User: The target is the chi subunit of DNA polymerase III: MKNATFYLLEKLPSEKRLPEQSSFSDDLQPHEWMACQLAADQWRAGKRVLIACESQQQAEKLDEALWQREPSQFVPHNLAGEGPRYGAPVELCWPQKRSNAPRDVLVTLLPHFADFATAFHEVIDFVPIDENLKQLARERYKSYRSVGFNLTMATPPIY
The starting design is a 75-residue minibinder: MKKEYKIAKKYLELIIKEVKNSPNGNKEILKRAKLVYKVLQIRYAKVKSKKRKKIIKLFLKIFKKLLKMLDKIIQ

This is the structural model for those sequences.
Amino acid sequence: MKNATFYLLEKLPSEKRLPEQSSFSDDLQPHEWMACQLAADQWRAGKRVLIACESQQQAEKLDEALWQREPSQFVPHNLAGEGPRYGAPVELCWPQKRSNAPRDVLVTLLPHFADFATAFHEVIDFVPIDENLKQLARERYKSYRSVGFNLTMATPPIY
Amino acid sequence: MKKEYKIAKKYLELIIKEVKNSPNGNKEILKRAKLVYKVLQIRYAKVKSKKRKKIIKLFLKIFKKLLKMLDKIIQ
């Protein structure tokens, strides 16, 4: 059974929608911030995580952001191609660089449905606030449904 | 680079404070720090970008110090 969960970014508290001021990366978008938090949660729950970024630049930004989480949140992570044989528990990829090593959870920041998502039993996606980006999210939702994912809408956790 | 160092130093100080105030979590924090350190060592060997290699080396130094402090506090 495959599950895709869409987190509603409009439900984030206003203070969480802005880039974290004390973070190593100063300019995280709300979905980028949420992706880091959810990846850390999934890893702590014993899961191996892939974060699919739109670009190498985004992946490098999130790589740095993951070092600067809460002090007790030492998330072991790497960029695709830079880690242990099967990658760290959390791995960041982009369209030009992705390992096919099995993982439990996909956290996708991609604007369009990625065919490789079908290799994951759990997919985390986002519903952005911007209306044009919401329409892209609706198209991804349809794509997950068409390939057999069970779909859930979720409110972001409080941290 | 100086910004990254300052942020990492602040997090090290906060971790020390958390460890002193929450002894039940110390073994888990040490386990996480060891895993991160091991991953950083492998990344340092593989990274090709000079800029990113310097950043990884900075975090290696910080985590090495953190591991020494955690061993001392837990022991």
């Amino acid at each position: 059974m495959k599950n895709a969960t869409f987190y509603l970014l409009e439900k984030l508290p206003s203070e969480k929608r802005l880039p974290e001021q004390s973070s190593f990366s100063d300019d995280l978008q709300p979905h980028e911030w949420m992706a880091c938090q959810l990846a850390a949660d999934q890893w702590r729950a014993g899961k191996r995580v892939l974060i699919a970024c739109e670009s190498q630049q985004q992946a490098e930004k999130l790589d740095e952001a993951l070092w600067q989480r809460e002090p007790s949140q030492f998330v072991p992570h790497n960029l695709a191609g830079e880690g242990p044989r099967y990658g760290a528990p959390v791995e960041l990829c982009w369209p030009q660089k992705r390992s096919n090593a099995p993982r439990d959870v996909l956290v996708t920041l991609l604007p369009h449905f990625a065919d490789f998502a079908t290799a994951f039993h759990e997919v985390i996606d986002f519903v952005p606030i911007d209306e044009n980006l919401k329409q892209l999210a609706r198209e991804r939702y349809k794509s997950y449904r068409s390939v057999g994912f069970n779909l859930t809408m979720a409110t972001p956790p409080i941290y | 680079m100086k910004k990254e160092y300052k942020i990492a130093k602040k997090y090290l100080e906060l971790i020390i404070k958390e460890v002193k105030n929450s002894p039940n979590g110390n073994k888990e924090i040490l386990k996480r720090a060891k895993l991160v350190y091991k991953v950083l060592q492998i990344r340092y060997a593989k990274v090709k970008s000079k800029k990113r290699k310097k950043i990884i080396k900075l975090f290696l130094k910080i985590f090495k110090k953190l591991l020494k402090m955690l061993d001392k506090i837990i022991q």
Where does it sit?

Model: Binder helices 1 and 2 cover the target's P71, F74 and P76, helix 3 reaches W67 and F74, and the binder's R43 and R52 meet acidic target residues D63 and E82, near E60 and E64. All structures and outcomes here are model predictions, with nothing measured.

User: Good or bad for binding: I7S/Y11E?

Model: Very bad, by prediction. Binder I7 packs against target F24 and Q68, while Y11 lies along Q68 to P71 and hydrogen-bonds to Q68's backbone. Serine makes no lasting contact and glutamate keeps only target E70, so helix 1 probably loses too much packing.

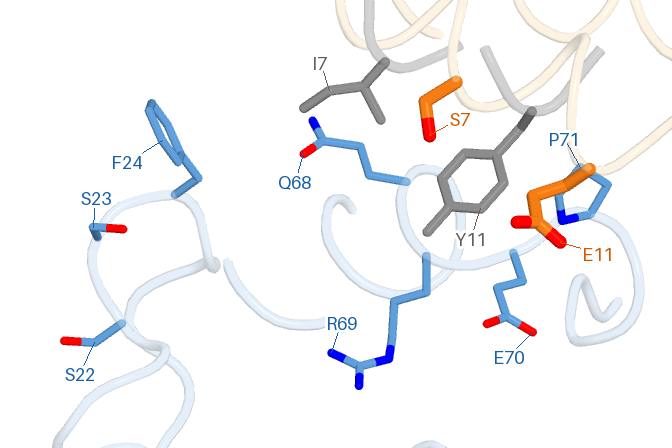
Y11E and I7S near target F24 and Q68 to P71, with old side chains gray, new ones orange and target residues blue. Each close-up shows one of several predicted models, with close polar atoms joined by dashes; the text counts only contacts that most of the models share.

User: Give me a call on K51R/F59R: keep, cut, or indifferent?

Model: Keep; predicted binding improves, and this becomes the baseline. On helix 3, R59 retains the phenylalanine's packing on target W67 and adds a salt bridge to E64, while R51 just grazes E60. Arginine's long stem and charged tip plausibly suit an aromatic ring bordered by acids.

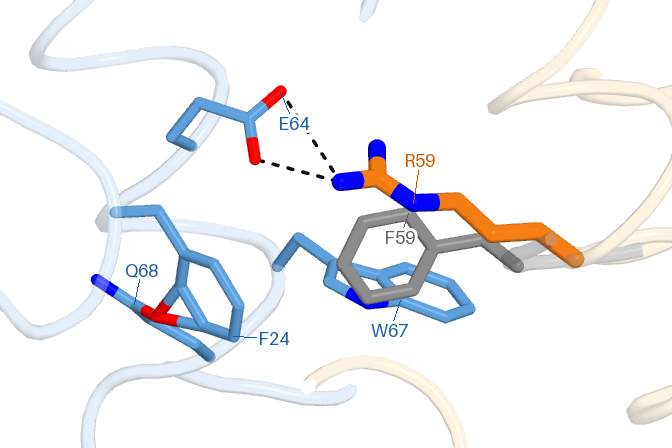
F59R with target F24, E64, W67 and Q68.

User: Is binding lost with F63I/D71K?

Model: No, a gain is predicted, so both mutations join the baseline. Binder I63 gives up target W67 but keeps F74, and position 71 stays off the interface. Salt bridges appear from binder R51 to target E60 and from R59 to D63. Helix 3 may settle better, though neither mutation is tested alone.

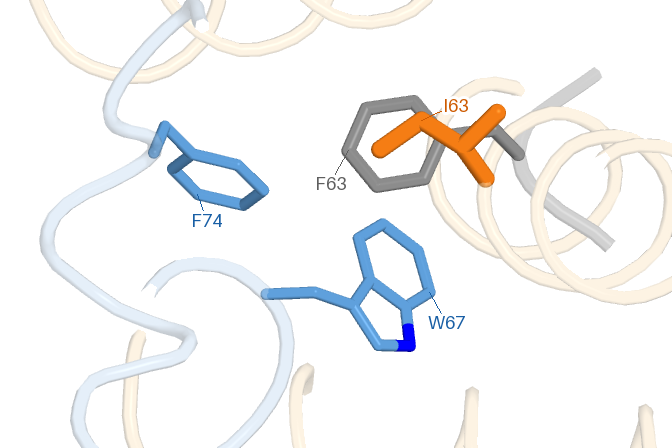
F63I with target W67 and F74.

User: Evaluate the effect of I29Y/V47K on affinity.

Model: Predicted affinity decreases. Binder Y29 still meets target F74, and K47, in a loop, adds a salt bridge to E82. But binder R51 and R52 lose their bridges to E60 and D63, perhaps because another positive charge crowds them.

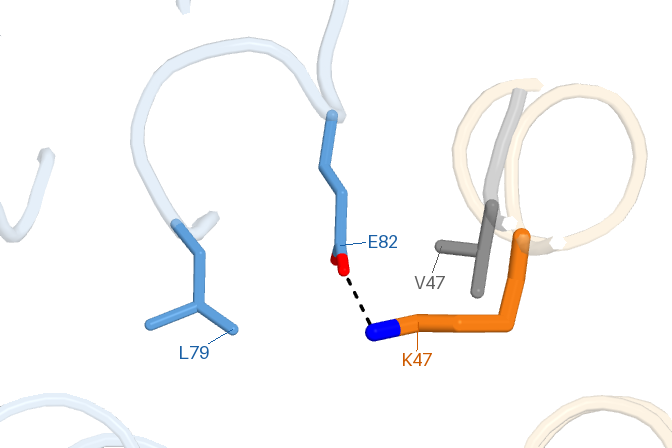
V47K with target L79 and E82.

User: I'm tempted to drop E18I/K46E/I63Y. Would I miss a better binder?

Model: No, drop it; modelled binding declines. Binder K46 packs on target E82 and hydrogen-bonds to G83's backbone, whereas glutamate only skims that loop, possibly repelled by E82. Position 18 loses its faint contact with target S72, and Y63 adds W67 without rescuing the variant.

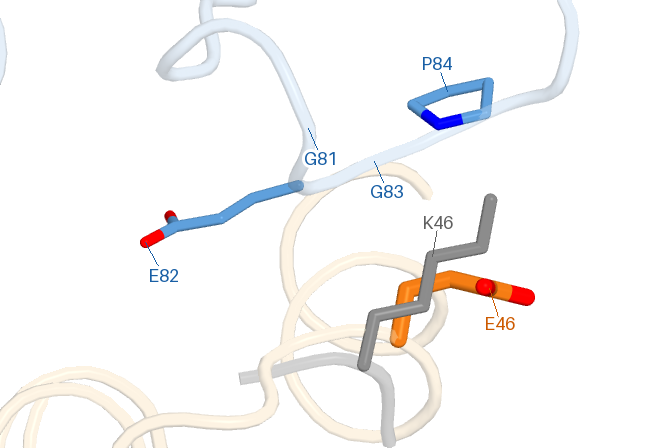
K46E with target G81 to P84.

User: Is V36K/V39I good or bad?

Model: Neither, as predicted. On helix 2, K36 trades target P76 for W67 and hydrogen bonds to H77 and the V75 backbone, while I39 adds P76. Burying a lysine may cost what its bonds earn. The baseline stays.

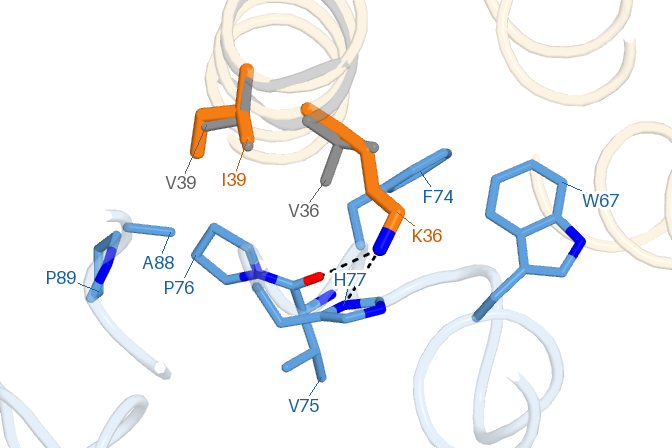
V36K and V39I with target W67, F74 to H77, A88 and P89.

User: Keep or cut I42T/I56L?

Model: Indifferent; computed binding is flat. Binder T42 covers target G83 and P84 as isoleucine does, and L56 only brushes E82. Position 42 apparently tolerates a smaller, more polar side chain.

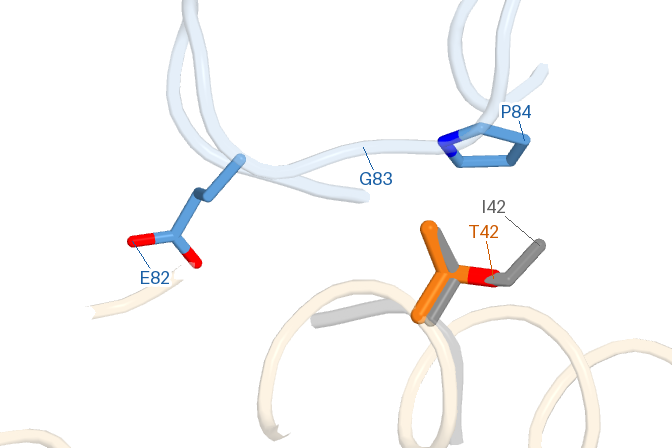
I42T with target E82, G83 and P84.

User: Does V36L/R43K lose binding?

Model: Yes, predicted binding falls sharply. Binder L36 loses target P76. K43 keeps the salt bridge to D63 but loses arginine's contacts with H77, N78 and E82, and helix 3 lets go of E60. Either mutation could be responsible.

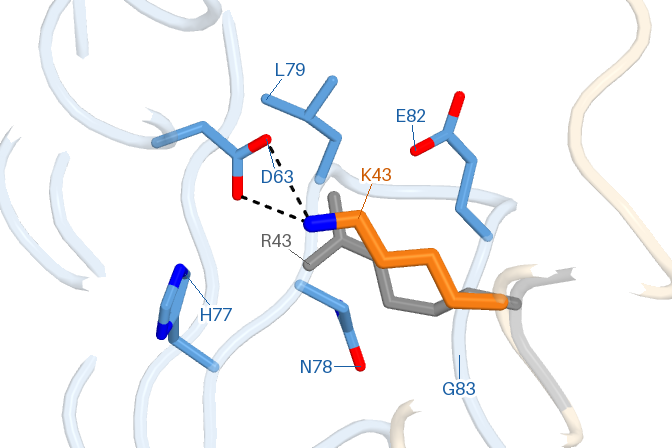
R43K with target D63, H77, N78 and E82.

User: How does I42L/R59S affect affinity?

Model: Expected affinity drops steeply. Binder L42 keeps the same partners, while S59 still touches target W67 but loses the bridges to D63 and E64. Contacts with E60 also vanish. The missing charge at 59 is the likelier cause.

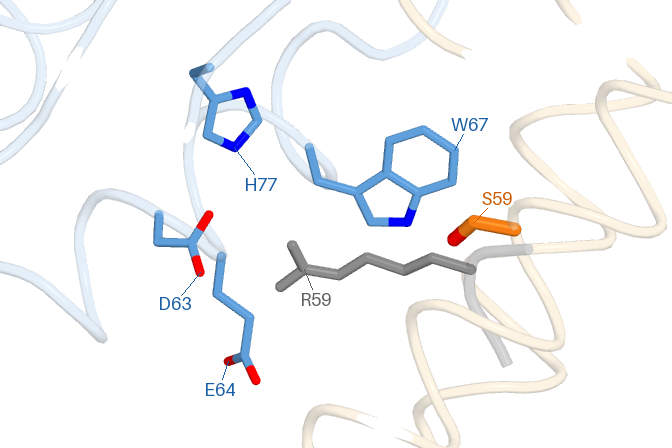
R59S with target D63, E64, W67 and H77.

User: Would skipping Y11H/R43Q mean missing a better binder?

Model: No, it is predicted to bind about the same. Binder H11 keeps target P71 and adds W67 and Q68. Q43 forfeits its salt bridges but still packs on N78 and hydrogen-bonds to E82. Either charge at 43 is dispensable or histidine compensates.

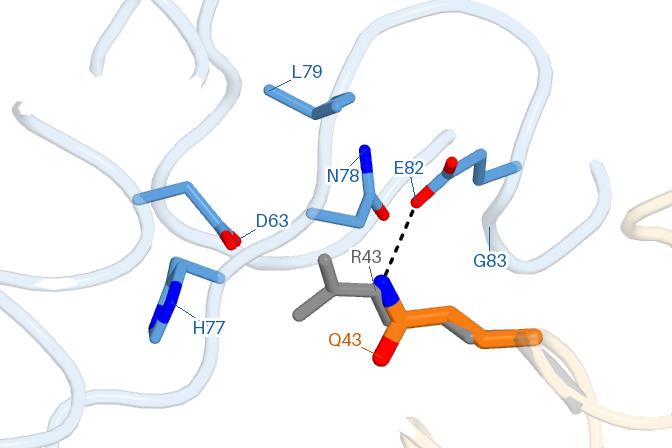
R43Q with target D63, H77, N78 and E82.

User: Good or bad: R32H/V39I/K65Y?

Model: Good, by prediction, and it is the new baseline. Binder H32 keeps target W43 while leaving R44 and F74, perhaps easing repulsion between arginines. I39 adds P76 to P84 and A88. Y65 has no stable target contact, but binder L70 now reaches F74. V39I also appears in a neutral variant, so it cannot simply take the credit.

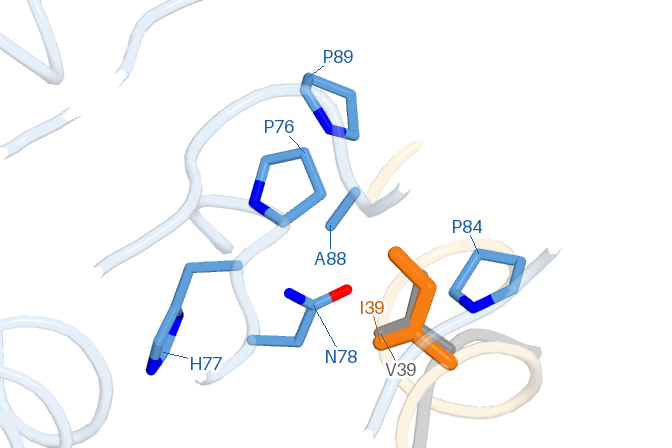
V39I with target P76, P84, A88 and P89.

User: What's your call on V36Y/R52K?

Model: Cut; modelled binding worsens. Binder Y36 spreads from target F74 and P76 onto W67, V75 and H77. K52 bridges to E60 and E82 but loses D63, and binder R51 and R59 lose bridges to E60 and D63. The ring may wedge the surfaces apart.

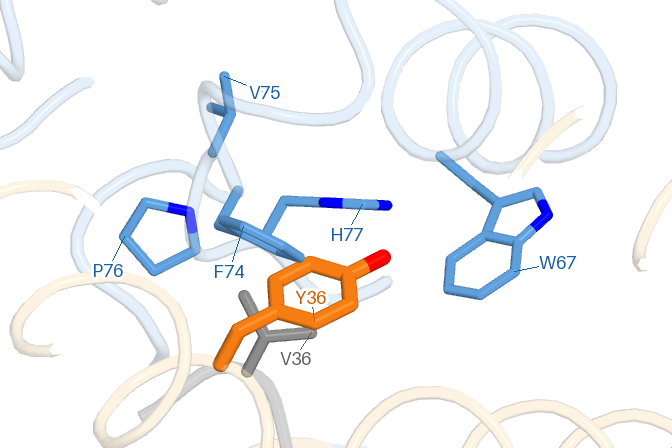
V36Y with target W67 and F74 to H77.

User: Is binding lost with V36W/R52K/R59F?

Model: Yes, heavily, in the prediction. Binder W36 touches the same residues as tyrosine, and K52 pairs with target E60 and D63. F59 keeps W67 but cannot bridge to the acids, while binder Y11 leaves P71 and I29 leaves F74. Extra bulk and lost charge probably both hurt.

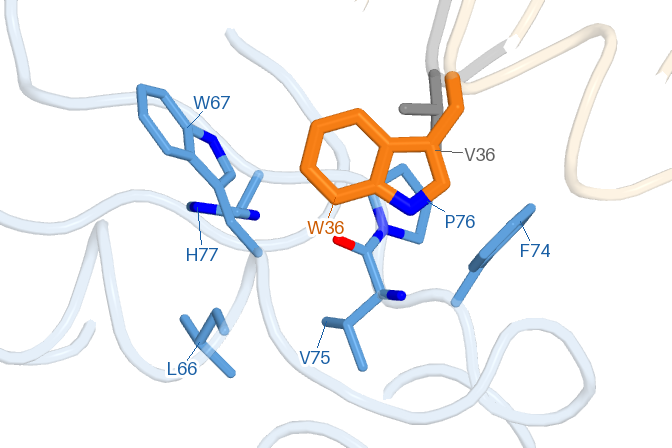
V36W with target L66, W67 and F74 to H77.

User: Evaluate I55H/R59K/I63A for affinity.

Model: No discernible effect is predicted. Binder K59 preserves the bridges to target D63 and E64 and the packing on W67, suggesting lysine can stand in for arginine here. H55 gains a hydrogen bond to E64, which may offset A63 losing F74.

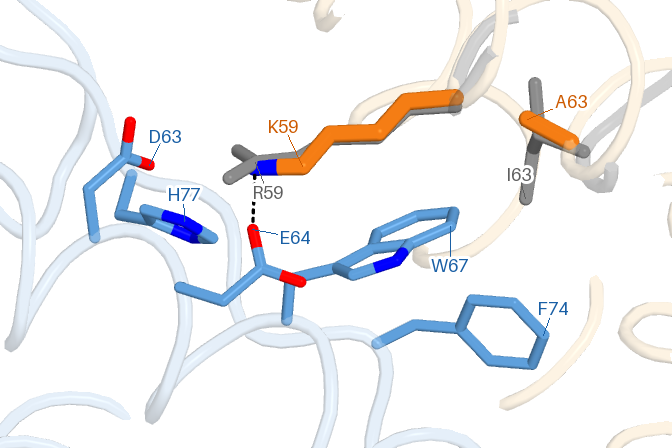
R59K and I63A with target D63, E64, W67 and F74.

User: If I drop L35E/R43M, do I miss a better binder?

Model: No, expected binding is about level. Binder E35 still rests on target P76. M43 packs on N78 and E82 without salt bridges or the H77 hydrogen bond, hinting that packing matters more than charge there.

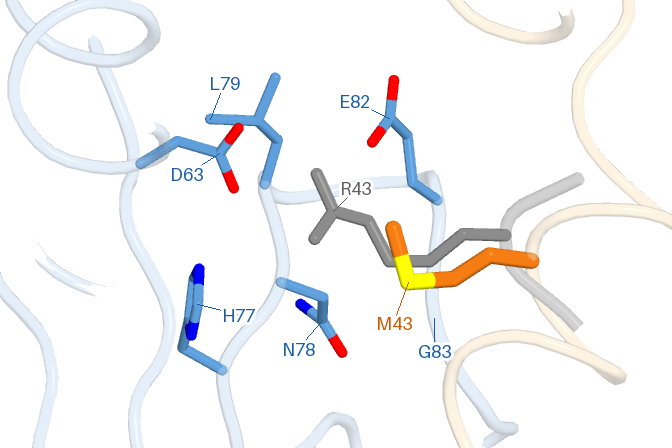
R43M with target D63, H77, N78 and E82.

User: Good or bad for binding: Y11F/R59E?

Model: Bad, as modelled. Binder F11 shifts from target P71 to W67 and Q68. E59 keeps W67 but puts a negative charge where arginine pairs with D63 and E64, a likely source of repulsion.

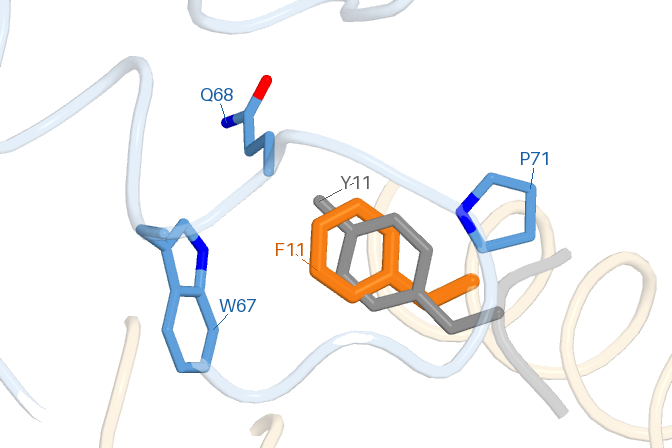
Y11F with target W67, Q68 and P71.

User: Which design is best overall?

Model: The one carrying R32H/V39I/K51R/F59R/F63I/K65Y/D71K, predicted to bind far better than the start, with a confidently modelled interface: MKKEYKIAKKYLELIIKEVKNSPNGNKEILKHAKLVYKILQIRYAKVKSKRRKKIIKLRLKIIKYLLKMLKKIIQ

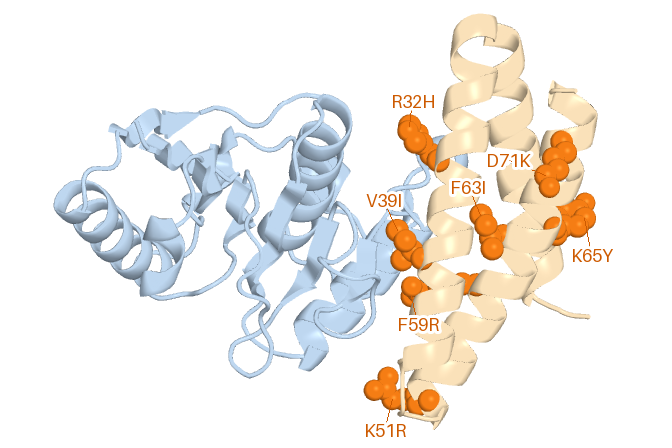
The final complex, with the target pale blue, the binder pale orange and side chains that differ from the start as orange spheres.

User: What does this target want from a binder?

Model: The predictions favor positive charge against its acidic patch and compact packing beside it. The clearest case is arginine or lysine at binder 59, lying on target W67 and pairing with D63 and E64. Binder R51, R52 and K46 extend that coverage to E60 and E82. Position 43 accepts arginine, glutamine or methionine against N78 and E82, though the lysine variant fares badly.

They also favor hydrophobic side chains at binder 29, 36, 39 and 63 over target F74, P76 and P84, histidine at 32 against W43, and tyrosine or histidine at 11 on P71.

Avoid acids at binder 11, 46 and 59, uncharged residues at 59, and leucine or aromatics at 36, where extra contacts never bring a predicted gain. Because the mutations come in groups, each single-position preference remains an inference.